# Mutating a minibinder against a pyridoxamine 5'-phosphate oxidase domain protein

The target was a Eubacteriales protein containing a pyridoxamine 5'-phosphate oxidase N-terminal domain. Its binding site combined helices, a short stretch of strand and several loops, with hydrophobic patches lying beside charged side chains.

Target sequence: MEKKELNQKILKFISEAGFFFFATTEDGMPRVRPLAYIEEIKDELIIAISTTKAMAKQIDAKPDFEICASTPETWLRIKGTAQSVTDKDVIAKAMECPVVKATYTEETVGARYLVLDSVEYFSLTGEYSRWK

Starting binder, 90 residues: NLLSEIIKVLQELAKKAPKKRKEINQLIAVAMIMQEEEEEDGKVDKEQKEKAVEFIRDTVEEVLDGDPEAEELVKELEEIIDEMERKLRQ

All structures and outcomes here were computed, and none was measured. The binder faced the target with its second helix, which included positions 21 to 41, and its third, which included positions 48 to 55. Every mutation was in the binder, and each variant was compared with its parent, the best design up to that point.

## Lys22 to Pro and Ala29 to Leu

This pair was predicted to be highly detrimental to binding. Pro22 gave up the lysine's contact with target Glu16, and proline, lacking a backbone NH, fits poorly within helices. Leu29 reached target Pro34 and Leu35, but binder Met32 and Ile33 lost Pro34, suggesting that the larger side chain crowded its neighbors. The starting design remained the parent.

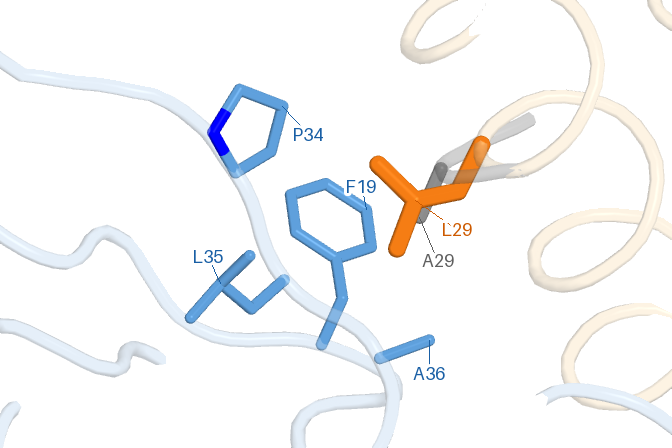
Ala29 to Leu beside target Phe19, Pro34, Leu35 and Ala36, with the old side chain gray, the new one orange and the target blue. Dashes in these pictures mark polar contacts in a single prediction; the text goes by what most predictions agree on, which may be fewer bonds.

## Ile33 to Met and Phe55 to Ile

With these mutations, the binder was expected to hold the target less firmly. Met33 kept the isoleucine's partners, target Pro34, Leu35 and Thr103. Ile55 touched target Lys101 and Ala102 but left Pro98 and Val99, a hydrophobic patch that the broad ring had probably covered better. Neither mutation was kept.

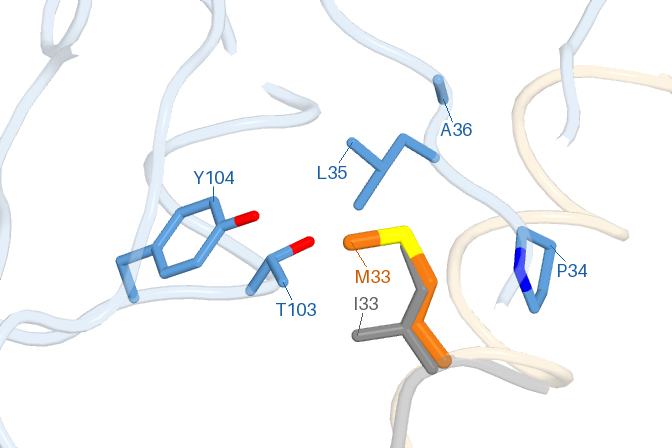
Ile33 to Met near target Pro34, Leu35 and Thr103.

## Glu40 to Met, Lys51 to Val and Phe55 to Val

After these mutations, predicted affinity fell sharply. Glu40 had rested against target Lys53 and Ala54 and hydrogen-bonded to the Ala54 backbone; methionine did neither. Val51, like the lysine, only grazed the target, while Val55 retained just Ala102 of the ring's partners. Binder Asp41 also lost its salt bridge to target Lys53. The parent stood.

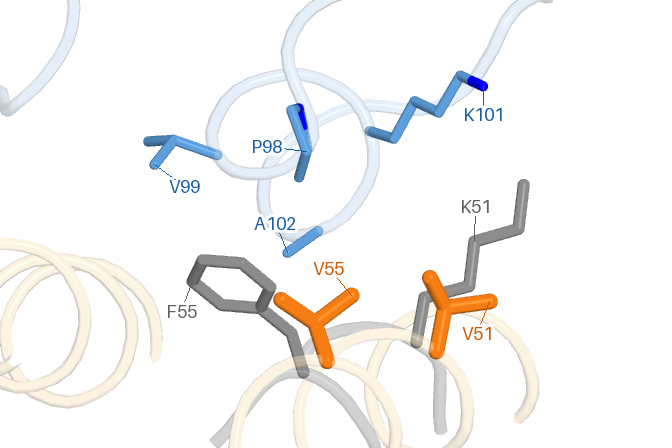
Phe55 to Val and Lys51 to Val near target Pro98, Val99, Lys101 and Ala102.

## Lys22 to Tyr and Asn25 to Tyr

When these tyrosines were examined, modelled binding was greatly diminished. Tyr22 still lay against target Glu16, and Tyr25 against Gly18 and Phe19, so the contacts did not readily explain the result. Removing a positive charge beside the target's glutamate may have contributed. Both mutations were dropped.

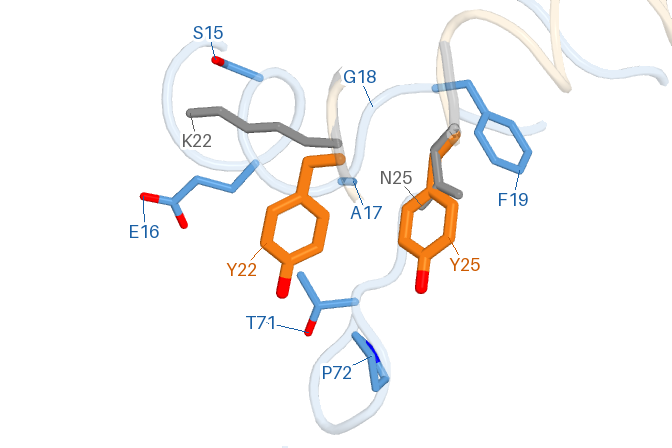
Asn25 to Tyr and Lys22 to Tyr near target Glu16, Gly18 and Phe19.

## Arg21 to Val, Gln26 to Asn and Met34 to Asn

What these mutations did was greatly reduce predicted binding. Valine could replace neither the arginine's salt bridge to target Glu16 nor its packing on Pro72. The asparagines, shorter than the residues they replaced, only brushed their positions' former partners, target Val99 and Thr103. Reach seemed to matter, and the parent was retained.

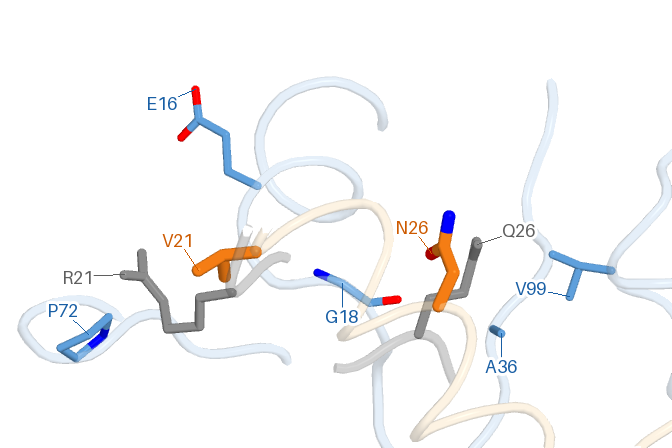
Gln26 to Asn and Arg21 to Val near target Glu16, Pro72 and Val99.

## Ile33 to Leu and Glu40 to Gly

Relative to the parent, this pair was likely to impair binding. Leu33 met target Arg33 instead of Pro34, Leu35 and Thr103, perhaps because leucine branches farther from the backbone. Gly40 had no side chain to offer target Lys53 or Ala54, and binder Glu37 and Asp41 lost their hold on Lys53 too. The variant was discarded.

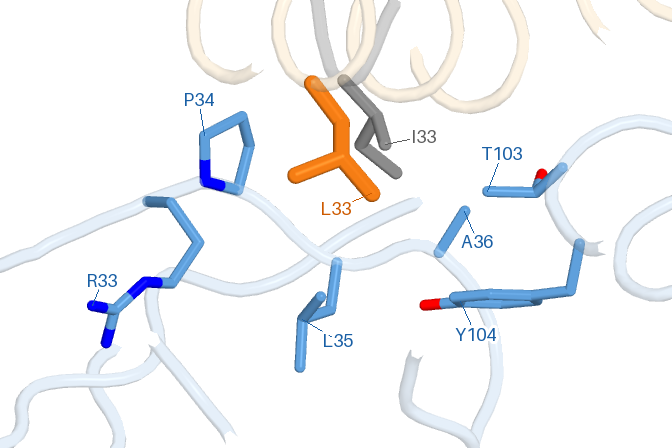
Ile33 to Leu near target Arg33, Pro34, Leu35 and Thr103.

## Glu37 to Tyr and Lys51 to Arg

With these mutations, the modelled binder held the target more firmly. Tyr37 packed against target Lys53, as the glutamate had. Whereas Lys51 had scarcely reached the target, Arg51 hydrogen-bonded to the backbone of target Lys101 and Tyr104. Arginine's broad guanidinium group can bridge carbonyl oxygens, a plausible source of the gain, although neither mutation was tested alone. This variant became the parent.

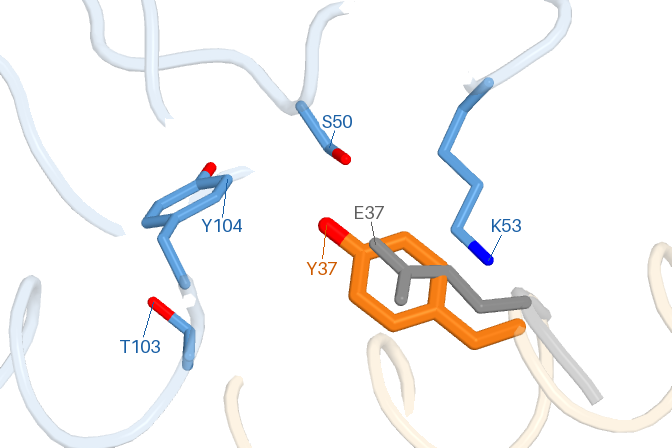
Glu37 to Tyr near target Ser50, Lys53, Thr103 and Tyr104.

## Gln26 to Ser, Ala29 to Leu and Phe55 to His

Following these mutations, expected affinity dropped steeply. No reliable binding arrangement emerged, so the new contacts could not be read. In the parent, these positions had packed against the target's hydrophobic surface: Gln26 on Val99, Ala29 on Phe19, and Phe55 on Pro98, Val99 and Ala102. Disturbing them together may have unseated the binder. None was kept.

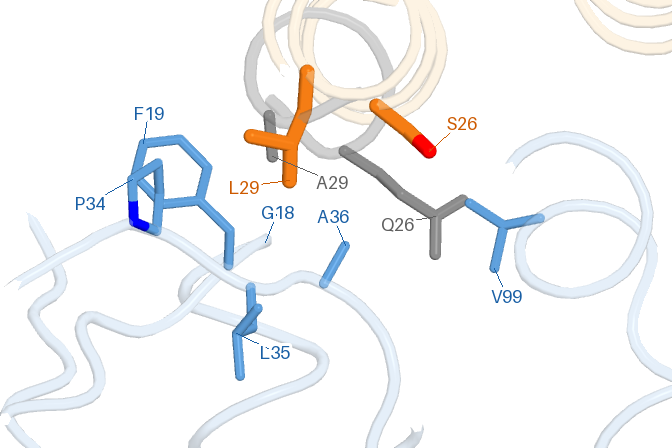
Ala29 to Leu and Gln26 to Ser near target Phe19, Ala36 and Val99.

## Arg21 to Phe and Lys22 to Tyr

This aromatic pair left computed binding severely diminished. Arg21 had bound both the side chain and backbone of target Glu16 and packed on Pro72, whereas Phe21 found no lasting partner. Tyr22 touched target Glu16 and Ala17, but neutral rings presumably could not substitute for positive charge there. The parent was unchanged.

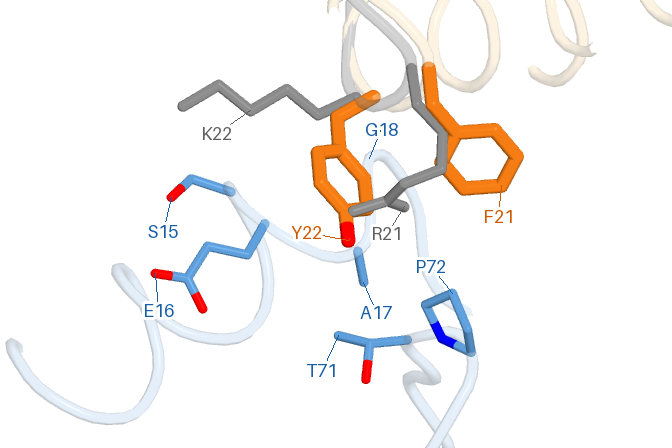
Lys22 to Tyr and Arg21 to Phe near target Glu16, Ala17 and Pro72.

## Ile33 to Leu and Glu36 to Ala

The predicted effect of these mutations was to reduce binding greatly. Leu33 kept target Leu35 but lost Pro34, and Ala36 hardly reached target Arg33, against which the glutamate had lain. Binder Glu40 gained salt bridges to target Arg31 and Arg33, which apparently did not compensate. The pair was rejected.

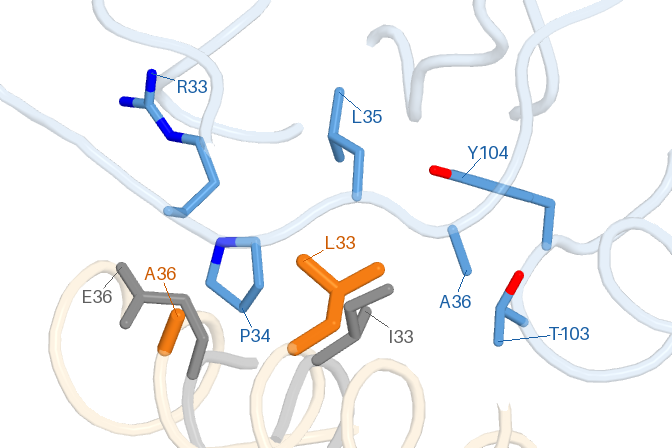
Ile33 to Leu and Glu36 to Ala near target Arg33, Pro34 and Leu35.

## Gln26 to Trp and Glu36 to Gln

These mutations were likely to be very harmful to binding. Trp26 still contacted target Val99, and Gln36 target Arg33, but binder Glu40 came away from target Lys53 and Ala54. Either the bulky indole or the loss of negative charge beside the arginine might have shifted the helix. The parent stayed.

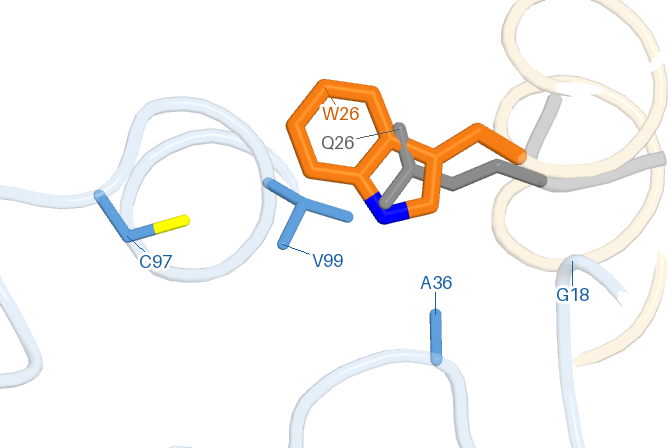
Gln26 to Trp near target Gly18, Ala36, Cys97 and Val99.

## Ala29 to Phe and Met34 to Ile

With this pair, the binder was predicted to grip the target far less firmly. Phe29 exchanged target Phe19 for Pro34, Leu35 and Ala36, while Ile34 largely withdrew from target Thr103. Binder Arg21 and Asn25 lost hydrogen bonds to the target backbone. As with leucine, extra bulk at position 29 may have displaced the helix. Neither mutation was carried forward.

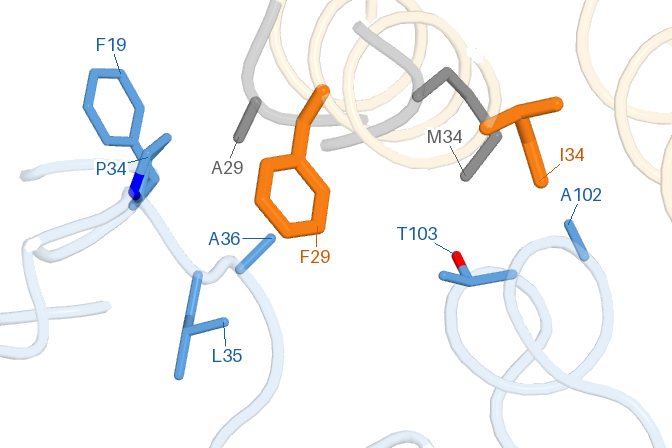
Ala29 to Phe and Met34 to Ile near target Phe19, Pro34, Leu35 and Thr103.

## Arg21 to Leu and Glu40 to Lys

After these mutations, computed affinity decreased greatly. Leu21, like valine and phenylalanine before it, made no stable contact. Lys40 abandoned target Lys53 and Ala54 and sat near target Arg31, where like charges would be expected to repel. Charge complementarity thus appeared to suffer at both ends of the helix, and the parent was kept.

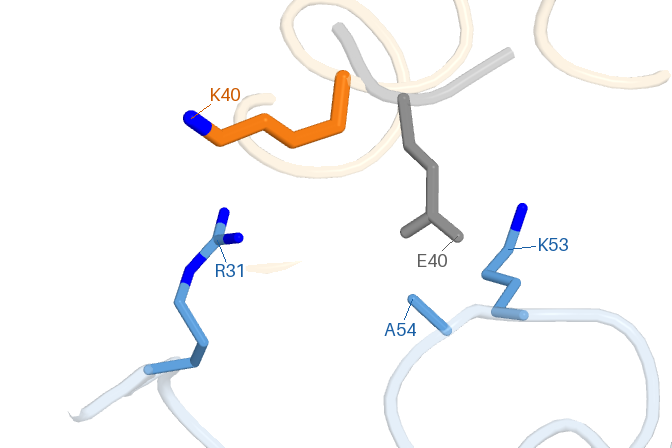
Glu40 to Lys near target Arg31, Lys53 and Ala54.

## Asn25 to Pro, Asp41 to Arg and Phe55 to His

When this combination was examined, predicted binding was much weaker. Pro25 still touched target Phe19 but lost the asparagine's hydrogen bond to the target Ala17 backbone, and may have strained the helix. Arg41 replaced a salt bridge to target Lys53 with neighboring positive charges. The smaller, more polar His55 kept target Pro98 and Ala102 but lost Val99. The variant was set aside.

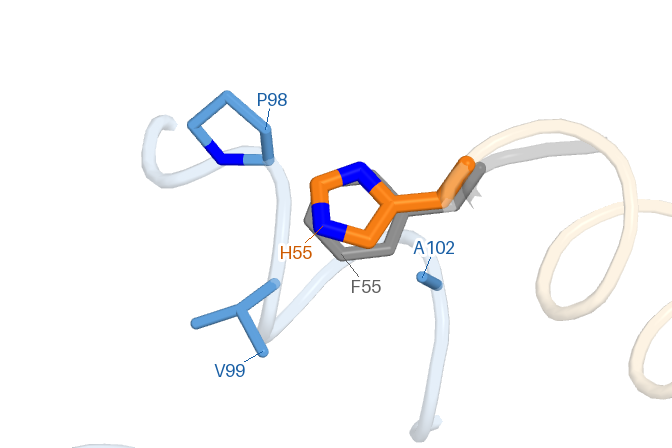
Phe55 to His near target Pro98, Val99 and Ala102.

## Val30 to Ile, Glu40 to Phe and Arg51 to Met

Together, these mutations greatly reduced modelled binding. Ile30 packed on target Val99 instead of Thr103, and Phe40 made no persistent contact. Met51, having no side-chain donor, gave up the hydrogen bonds to the backbone of target Lys101 and Tyr104. Hydrophobic groups seemed poor substitutes at positions 40 and 51, and the parent remained.

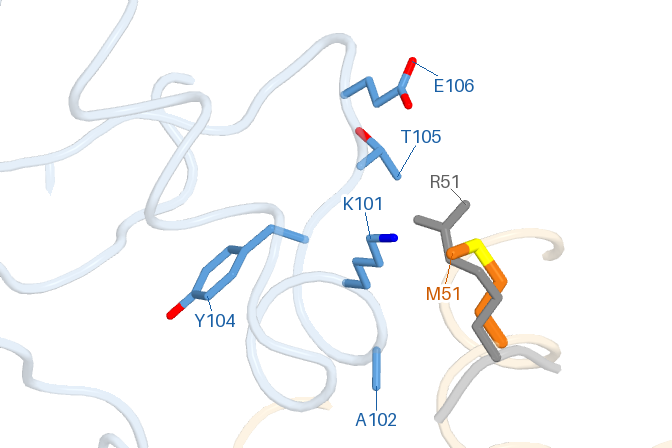
Arg51 to Met near target Lys101, Ala102 and Tyr104.

## Ile28 to Val, Gln48 to Leu and Phe55 to Tyr

Relative to the parent, these mutations were likely to benefit binding. Position 28 had no regular target contact before or after. Leu48 kept the glutamine's partners, target Thr103 and Thr105, and added Tyr104. Tyr55 preserved the ring's packing on target Pro98, Val99 and Ala102, and binder Tyr37 gained a hydrogen bond to the target Thr103 backbone. Broader nonpolar packing may have helped, though no single mutation could be credited. All were kept.

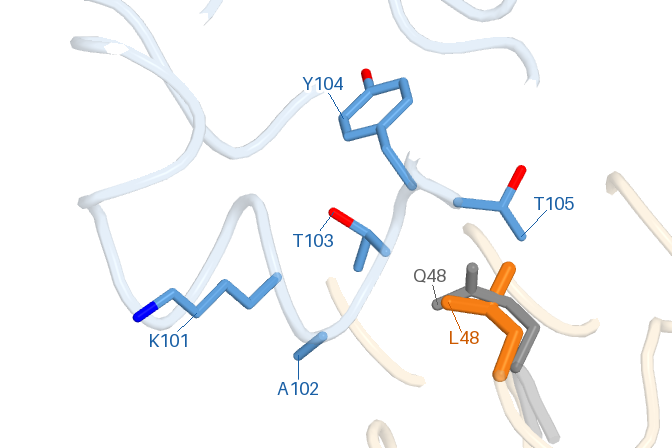
Gln48 to Leu near target Thr103, Tyr104 and Thr105.

## The resulting design and the target's preferences

That variant was the best overall, combining Val28, Tyr37, Leu48, Arg51 and Tyr55. It was predicted to bind far better than the starting design, and its interface was modelled with confidence.

Final sequence: NLLSEIIKVLQELAKKAPKKRKEINQLVAVAMIMQEYEEEDGKVDKELKERAVEYIRDTVEEVLDGDPEAEELVKELEEIIDEMERKLRQ

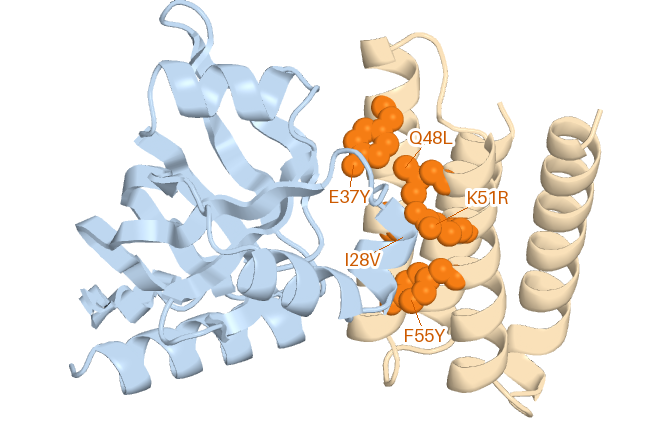
The final complex, with the target pale blue, the binder pale orange and side chains differing from the start shown as orange spheres.

Because mutations always came in groups, preferences at single positions remained inferences. Along the binder's second helix, the predictions favored complementary charges at the ends: Arg21 and Lys22 facing target Glu16, and Glu36, Glu40 and Asp41 facing target Arg33 and Lys53. Between them, they favored close packing, with Asn25 and a small Ala29 on target Phe19, Gln26 on Val99, Ile33 across Pro34 and Leu35, and Val30 and Met34 on Thr103. Tyr37 suited a position between target Lys53 and the Thr103 backbone.

On the third helix, the predictions favored a nonpolar Leu48 against target Thr103 through Thr105, and Phe or Tyr at 55 over target Pro98, Val99 and Ala102. Position 51 suited arginine, which bonded to the target backbone and, in the final model, formed a salt bridge with target Glu106.

The predictions disfavored prolines within the second helix, bulk at 29, smaller side chains at 55, hydrophobic replacements for Arg21 or Glu40, and positive charge at 40 or 41.